A binder for this site on the UspA domain-containing protein of Prochlorothrix hollandica has to cover a chemically mixed surface. Nonpolar and aromatic side chains, spread over helices, loops and strands, lie among acidic groups and backbone atoms that need polar partners if they are taken away from water.

Target sequence: MTTQPIASTQTETIPEPLLQPLTVRKILVALDQSPAAPKVFNQALSLATAYQSKLKILSCIANNSPTVAMAPGDFLGAEIYGVDTGTAVAIAEQQMHKSLEDLQLWLQQYAEVATRKGIPTEFDYFCGEPGPSICAAAQEWGSDMVVVGRRGRKGLSEILLGSVSNYVLHHAPCSVLTVQGQS

Starting design, a 66-residue minibinder: SSEEYRLQIERFDRRKEELLEQLKEAKENGASEEEILKILAAIVRVLKRKFKYIVNSQRQKMSSAQ

Predicted complex (target, then binder):
Amino acid sequence: MTTQPIASTQTETIPEPLLQPLTVRKILVALDQSPAAPKVFNQALSLATAYQSKLKILSCIANNSPTVAMAPGDFLGAEIYGVDTGTAVAIAEQQMHKSLEDLQLWLQQYAEVATRKGIPTEFDYFCGEPGPSICAAAQEWGSDMVVVGRRGRKGLSEILLGSVSNYVLHHAPCSVLTVQGQS
Amino acid sequence: SSEEYRLQIERFDRRKEELLEQLKEAKENGASEEEILKILAAIVRVLKRKFKYIVNSQRQKMSSAQ
């Protein structure tokens, strides 16, 4: 019969490590081109200012976005109005390139705001699935916090959590802040 | 590389032109709307793949704020 060591008295104190300040050094903020973007960005910028963090701005061109959501029927409809399919295809490609240029300028504008406030900032974009890509970027960059909008781009008020923010909350490798969108 | 990028863009554009020619021939041969939509779907896939390739090749071109 073995006897347990007598640990007869344990002082119930808060362990010293639990009293240390939270450190947030790398904040990744995910933006889409929706009306909520300024609010999501401003929340991330405020936190980066308070913690003297680095900021990374990430934007996703989702596979189902209007930029890449063209459908075969769009070209069939163009012929009804006398637009040859080759011409319609060229116009669609031009619109996709213009949308990419607009995204690049839009991201640069946010990065300039952060830079004027003294926050070391970088940005990136990709075409793909937003949730998984945000989580992968957070892992690759070593983020301490991910900031996302609570709802999707359309701001459906009856949906408490958009599919992207829900995915990120369940899969991100770090703390997640969801910013409630307000129209 | 720049040469690799240009060659890949040429491959996308060649496939697009081939599909546009197939579409023209299908219309001339009286193909059904279903057959036409299948060719258009293939065109859409090429355009989307080309766009994704372009986006991914240009990633990181936007420098971090200094």
């Amino acid at each position: 019969m073995t006897t347990q060591p007598i640990a007869s008295t344990q002082t119930e104190t808060i362990p010293e490590p639990l009293l240390q300040p939270l450190t947030v050094r790398k904040i990744l903020v995910a933006l889409d081109q929706s009306p909520a973007a300024p609010k999501v960005f401003n929340q991330a910028l405020s936190l980066a200012t308070a913690y003297q963090s680095k900021l990374k701005i990430l934007s996703c061109i989702a596979n189902n976005s209007p930029t890449v959501a063209m459908a075969p029927g769009d070209f069939l409809g163009a012929e009804i109005y006398g637009v040859d399919t080759g011409t319609a295809v060229a116009i669609a490609e031009q619109q996709m390139h213009k949308s990419l240029e607009d995204l690049q300028l839009w991201l640069q504008q946010y990065a300039e705001v952060a830079t004027r406030k003294g926050i070391p900032t970088e940005f990136d974009y990709f075409c793909g699935e937003p949730g998984p890509s945000i989580c992968a970027a957070a892992q690759e960059w070593g983020s301490d916090m991910v900031v996302v909008g609570r709802r999707g781009r359309k701001g459906l008020s009856e949906i408490l959590l958009g599919s992207v923010s829900n995915y990120v909350l369940h899969h991100a490798p770090c703390s997640v802040l969801t910013v409630q969108g307000q129209s | 590389s720049s040469e690799e990028y240009r060659l890949q863009i040429e491959r996308f554009d060649r496939r697009k032109e081939e599909l546009l020619e197939q579409l023209k021939e299908a219309k001339e041969n009286g193909a059904s709307e279903e057959e036409i939509l299948k060719i258009l779907a293939a065109i859409v896939r090429v355009l989307k793949r080309k766009f994704k390739y372009i986006v991914n090749s240009q990633r990181q071109k936007m420098s971090s704020a200094q």

Nothing here rests on a binding measurement, and all structures and outcomes are computed. The binder meets the target mainly through its second helix, with further contacts from the first. Substitutions always refer to the binder. Each mutant is made from, and compared with, the parent sequence, meaning the best design up to that point.

The first mutant combines E33R and Q58S and is predicted to improve binding. On the second helix, S58 gives up the glutamine's hydrogen bond to target Q104 and instead hydrogen-bonds to target Y125, plausibly because a short hydroxyl side chain fits close to that strand residue. R33 rests against target L76 as the glutamate did, so the contacts reveal no benefit from reversing the charge. Both substitutions enter the parent sequence.

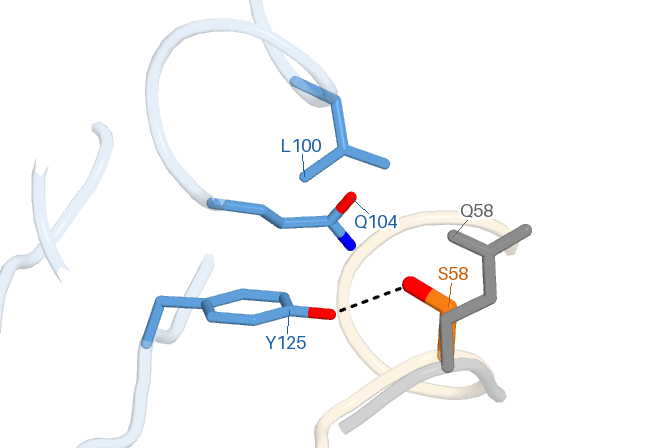
Q58S is shown with target L100, Q104 and Y125, the old side chain in gray, the new one in orange and target residues in blue. Each close-up shows one of several predicted models, with close polar atoms joined by dashes; the text follows the consensus of the predictions, so the two can differ.

With L20E and I54D, the binder is far less likely to bind, by the model. L20, on the first helix, covers target T85 and G86, whereas E20 only grazes target V89. D54 retains little of the isoleucine's contact with target H97. Carboxylates are costly to remove from water and probably make poor replacements for hydrocarbon on this already acidic surface. The parent sequence stays as it is.

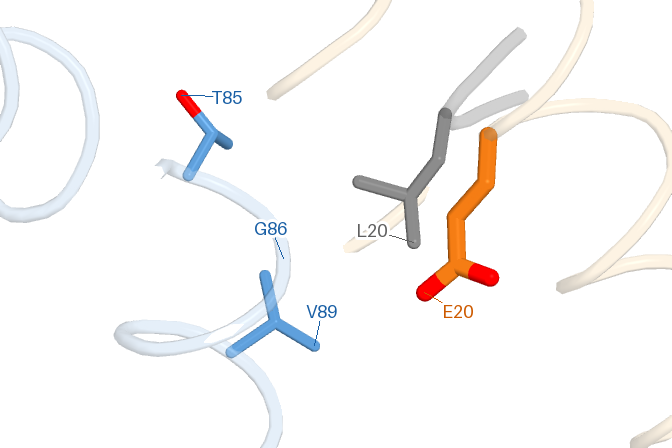
L20E is shown with target T85, G86 and V89.

L37M together with K48I makes the binder more likely to bind, by the model. The longer, flexible M37 keeps the contact with target P72 and also reaches target L76. I48 makes little contact and forfeits the lysine's hydrogen bonds to the backbone of target V68 and M70. Elsewhere, binder F51 gains target C127 and binder K52 hydrogen-bonds to target N63. Wider nonpolar contact may outweigh the lost bonds, and both substitutions are carried forward.

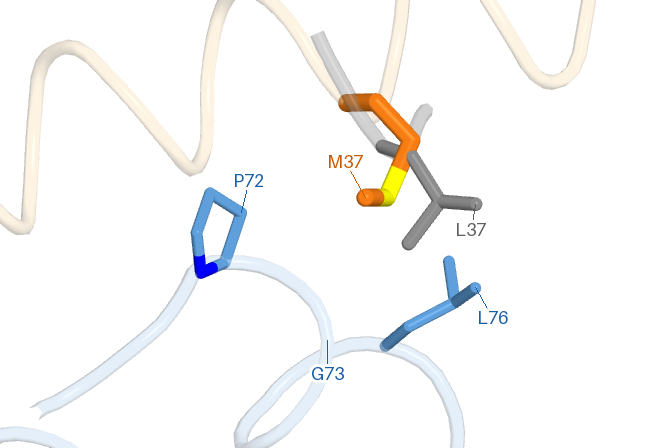
L37M is shown with target P72, G73 and L76.

A41L, F51L and S58A are predicted to impair binding severely. The ring of F51 sits among target I61, T67, V68, M96, L100 and C127, and the smaller leucine no longer reaches I61 or T67. A58 has no hydroxyl to offer target Y125, while L41 merely keeps the alanine's contact with target P72. An underfilled pocket and a missing hydrogen bond could both contribute, and the mutant is set aside.

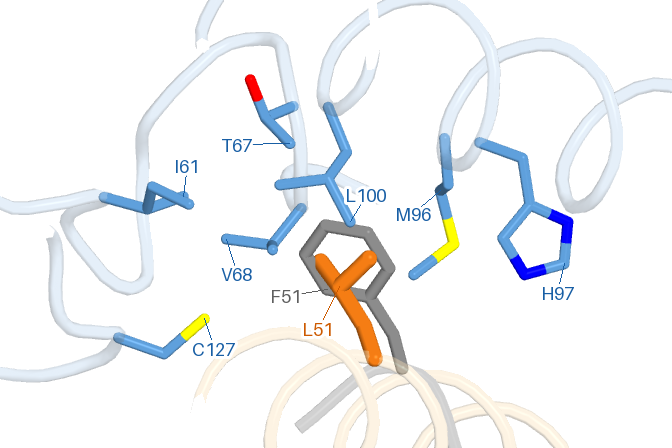
F51L is shown with target I61, T67, V68, M96, H97, L100 and C127.

The mutant carrying K16R, I48V and R59F is less likely to bind, by the model, and is not kept. R16 preserves the salt bridge to target E93, and V48 is as peripheral as the isoleucine. The clearest change is at position 59, where arginine forms a salt bridge with target D124 and a hydrogen bond to the backbone of target Y125. Phenylalanine lies against target D124 and F126 but can supply neither polar interaction.

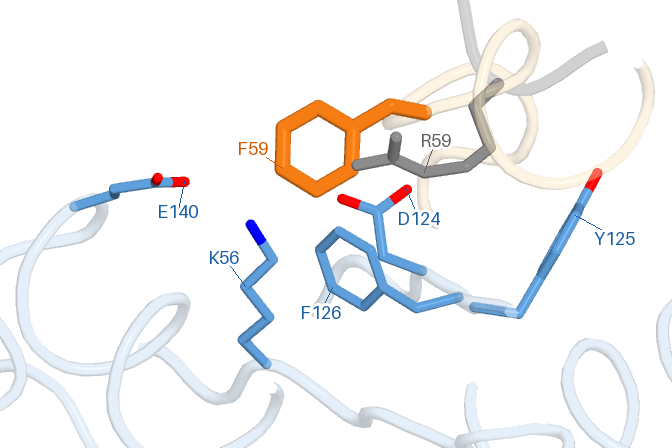
R59F is shown with target D124, Y125 and F126, along with target K56 and E140.

Combining L40A, I43V and I48L is predicted to impair binding. L40 spans target P72, F75 and L76, a nonpolar patch on a helix, whereas alanine only brushes F75. V43 remains marginal, and L48 gains contact with target V68. Uncovering the patch is the likeliest cost, and the parent sequence is retained.

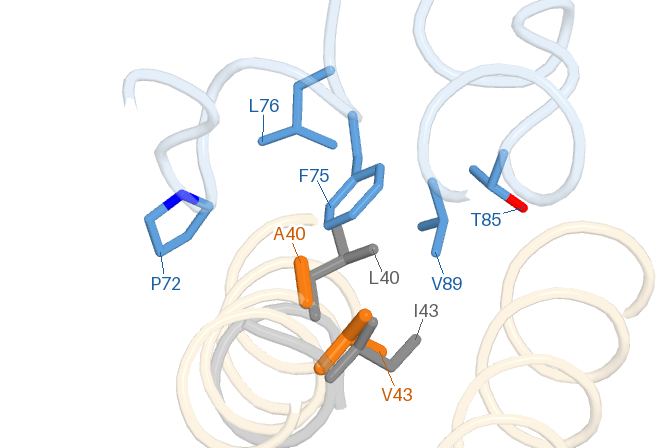
L40A and I43V are shown with target P72, F75, L76, T85 and V89.

M37N with F51A leaves the binder much less likely to bind, by the model. The short, polar N37 keeps target P72 but loses target L76. A51 contacts target M96 and H97, abandoning most of the pocket that the ring fills. Both substitutions appear to strip away useful nonpolar contact, and neither is kept.

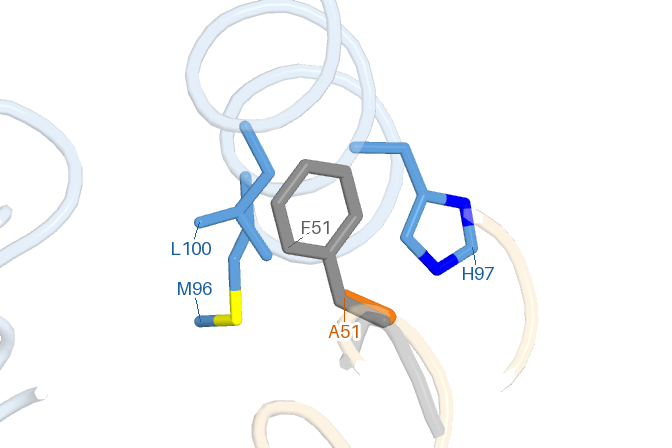
F51A is shown with target M96, H97 and L100, with the old binder superimposed on the new pose.

For M37I and F51V, the prediction is a large impairment of binding. I37 holds target L76 but loses target P72, and V51 reaches only target M96. Both positions remain hydrophobic, which suggests that reach and shape matter as well as nonpolar character. The parent sequence keeps M37 and F51.

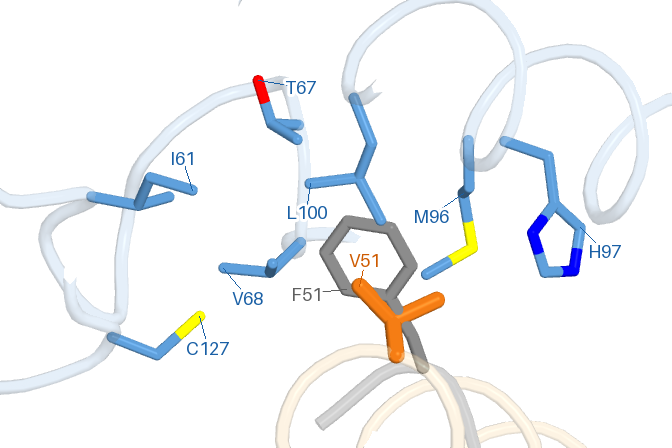
F51V is shown with target I61, T67, V68, M96, H97, L100 and C127.

L20V, S58L and R59H together make the binder far less likely to bind, by the model. The shorter V20 withdraws from target T85 and scarcely meets G86, and L58 cannot hydrogen-bond to target Y125. H59 still hydrogen-bonds to target D124 and the Y125 backbone, but the salt bridge is gone, as expected of a mostly neutral side chain. These losses may add up, and the mutant is discarded.

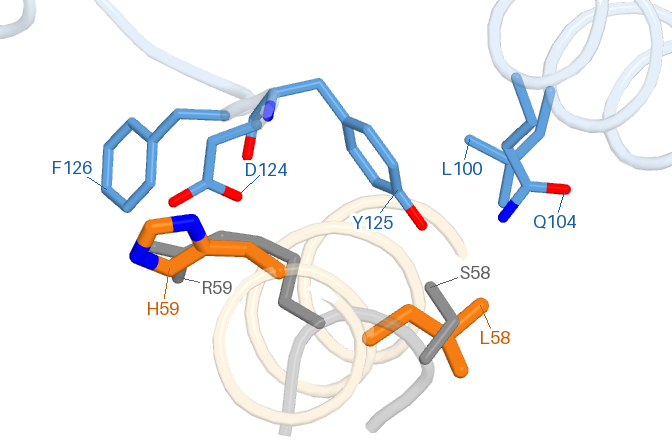
R59H and S58L are shown with target L100, Q104, D124, Y125 and F126.

The mutant with L23V, M62L and S64A is predicted to improve binding. V23 largely leaves target T85, L62 keeps target F123 and Y125 while losing D124, and position 64 has no persistent contact before or after. These local changes do not explain the gain. It may arise elsewhere, since binder Q66 now lies against target E122 and hydrogen-bonds to the F123 backbone, and binder M37 adds target G73. All three substitutions join the parent sequence.

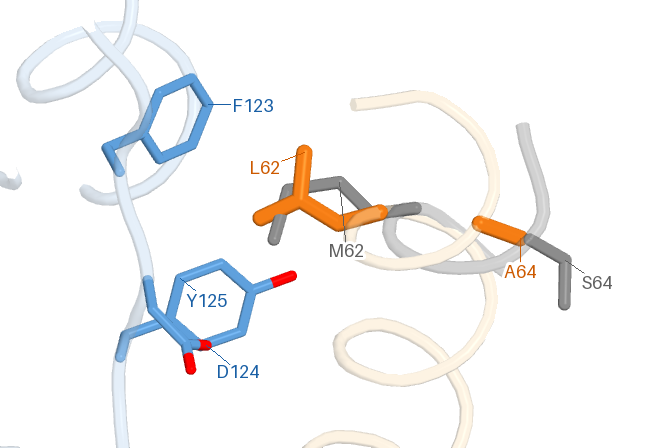
M62L and S64A are shown with target F123, D124 and Y125.

Introducing R33L, K52L and R59I is predicted to impair binding greatly. L33 has only a faint contact with target L76, and L52 stays against target C127 without the lysine's hydrogen bond to N63. I59 makes no lasting contact, so the arginine's links to target D124, Y125 and F126 all disappear. Removing three positive charges near an acidic surface may add to the cost. None of the substitutions is kept.

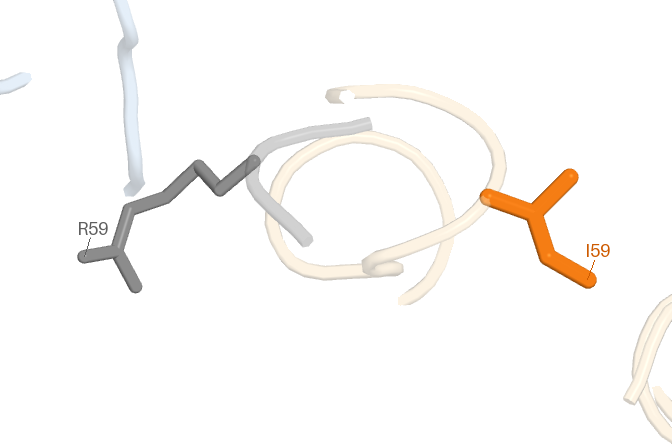
R59I is shown with the old binder superimposed on the new pose, and no target residue lies near enough to be drawn.

With K16Y and V44L, the design is less likely to bind, by the model. Y16 still meets target V89 but cannot form the salt bridge to E93. V44 fits against target M70, P72 and F75, whereas the larger leucine contacts M70 and A71 and loses the other two. Either the missing charge or the altered fit could be responsible, and the parent sequence stands.

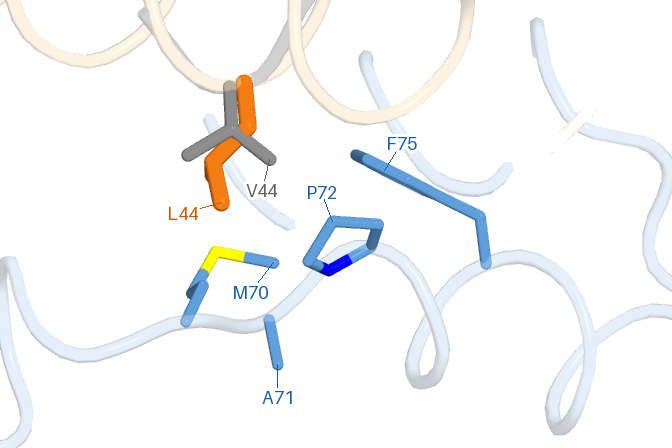
V44L is shown with target M70, A71, P72 and F75.

L20I and R33A leave predicted binding essentially unchanged. I20 trades target T85 for V89 while keeping G86, so a nonpolar side chain of the same size seems to serve. A33 loses the contact with target L76, which suggests that the arginine contributes little, unless the two effects cancel. The parent sequence is not replaced.

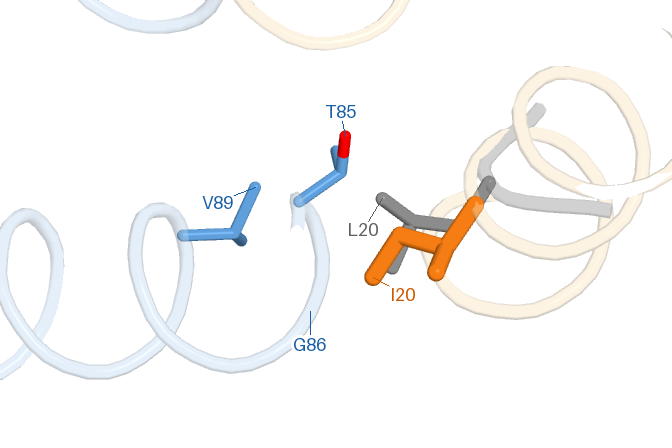
L20I is shown with target T85, G86 and V89.

The pair L47F and V55I is predicted to impair binding. F47 keeps target M70 and E93 but exchanges F75 and V89 for A92 and M96, while I55 has the same partners as the valine, target L100, Y125 and C127. The added bulk may shift the second helix, since binder M37 loses target G73 and binder A41 loses target P72. The mutant is dropped.

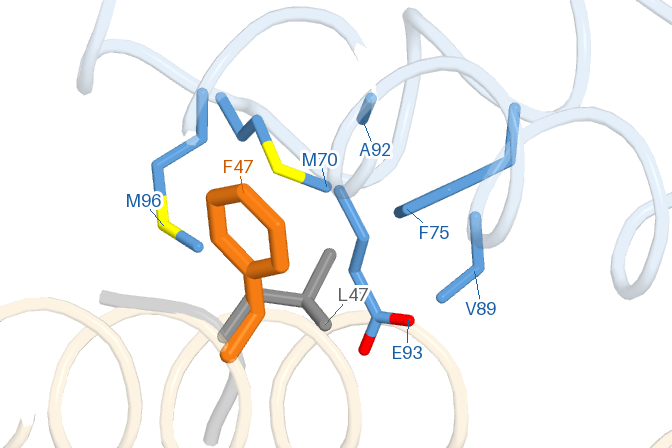
L47F is shown with target M70, F75, V89, A92, E93 and M96.

K16S combined with R59M makes the binder much less likely to bind, by the model. S16 is too short to keep contact with target V89 or E93. M59 is long enough to lie along target D124 and F126, but lacks the arginine's charge and hydrogen-bond donors. The loss of salt bridges from both helices is a plausible cause, and the parent sequence is retained.

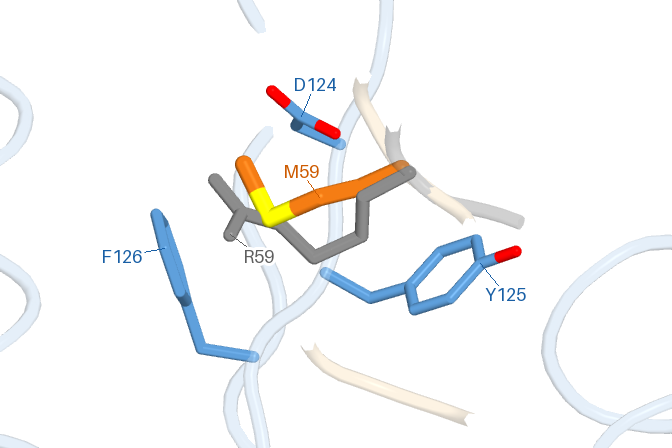
R59M is shown with target D124, Y125 and F126.

For L40I and V55F, the model predicts severely impaired binding. I40 keeps target P72 and F75 but loses L76. F55 reaches target I61 and leaves Y125, while binder F51 loses target I61 and L100. The new ring seems to compete with F51 for the same pocket, and neither substitution is adopted.

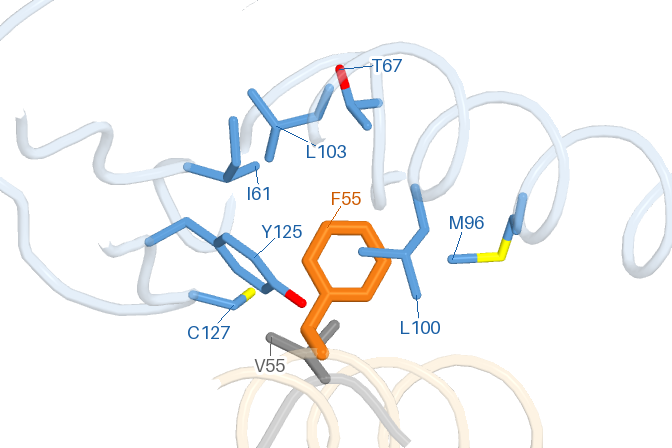
V55F is shown with target I61, T67, M96, L100, L103, Y125 and C127.

The mutant bearing S58E and L62F is less likely to bind, by the model. E58 hydrogen-bonds to both target Q104 and Y125, while F62 keeps target F123 but loses Y125. The extra hydrogen bond may not repay the cost of desolvating a carboxylate, or the rigid ring may fit less well than leucine. The parent sequence is unchanged.

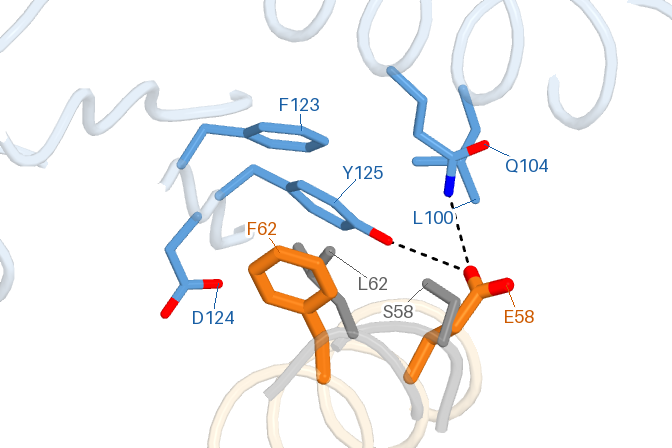
S58E and L62F are shown with target L100, Q104, F123, D124 and Y125.

The best design overall is therefore the parent sequence carrying L23V, E33R, L37M, K48I, Q58S, M62L and S64A. By the model, it is far more likely to bind than the starting design, and its interface is predicted with confidence.

Final design: SSEEYRLQIERFDRRKEELLEQVKEAKENGASREEIMKILAAIVRVLIRKFKYIVNSSRQKLSAAQ

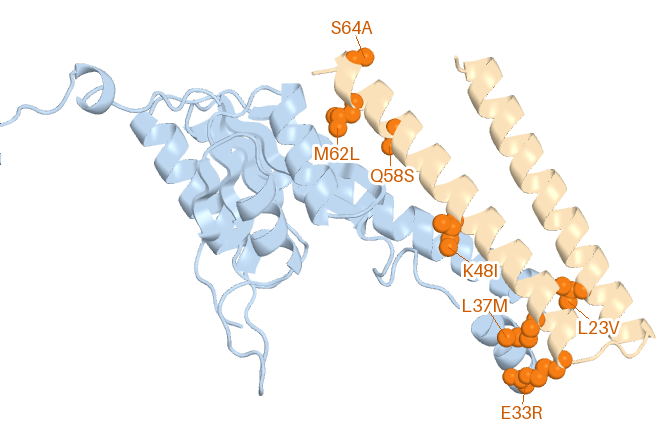
The whole final complex is shown with the target in pale blue, the binder in pale orange and the side chains that differ from the start as orange spheres.

Because every mutant carries several substitutions, preferences at single positions remain inferences. The predictions favor a nonpolar core built around binder F51, in the pocket lined by target I61, V68, M96, L100 and C127, with a compact V55 beside it. They also favor binder M37, L40, V44 and L47 over the surface running from target M70 to L76, and leucine or isoleucine at binder position 20 near target G86. Around this core, the preferred polar partners are binder R59 for target D124 and the Y125 backbone, a small hydroxyl at binder position 58 for target Y125, and a positive charge at binder position 16 for target E93. Binder L62 covers target F123 and Y125, while position 33 appears tolerant. The predictions argue against shrinking binder residues 40 or 51, enlarging 44, 47 or 55, placing acids at 20, 54 or 58, and giving up the arginine at 59.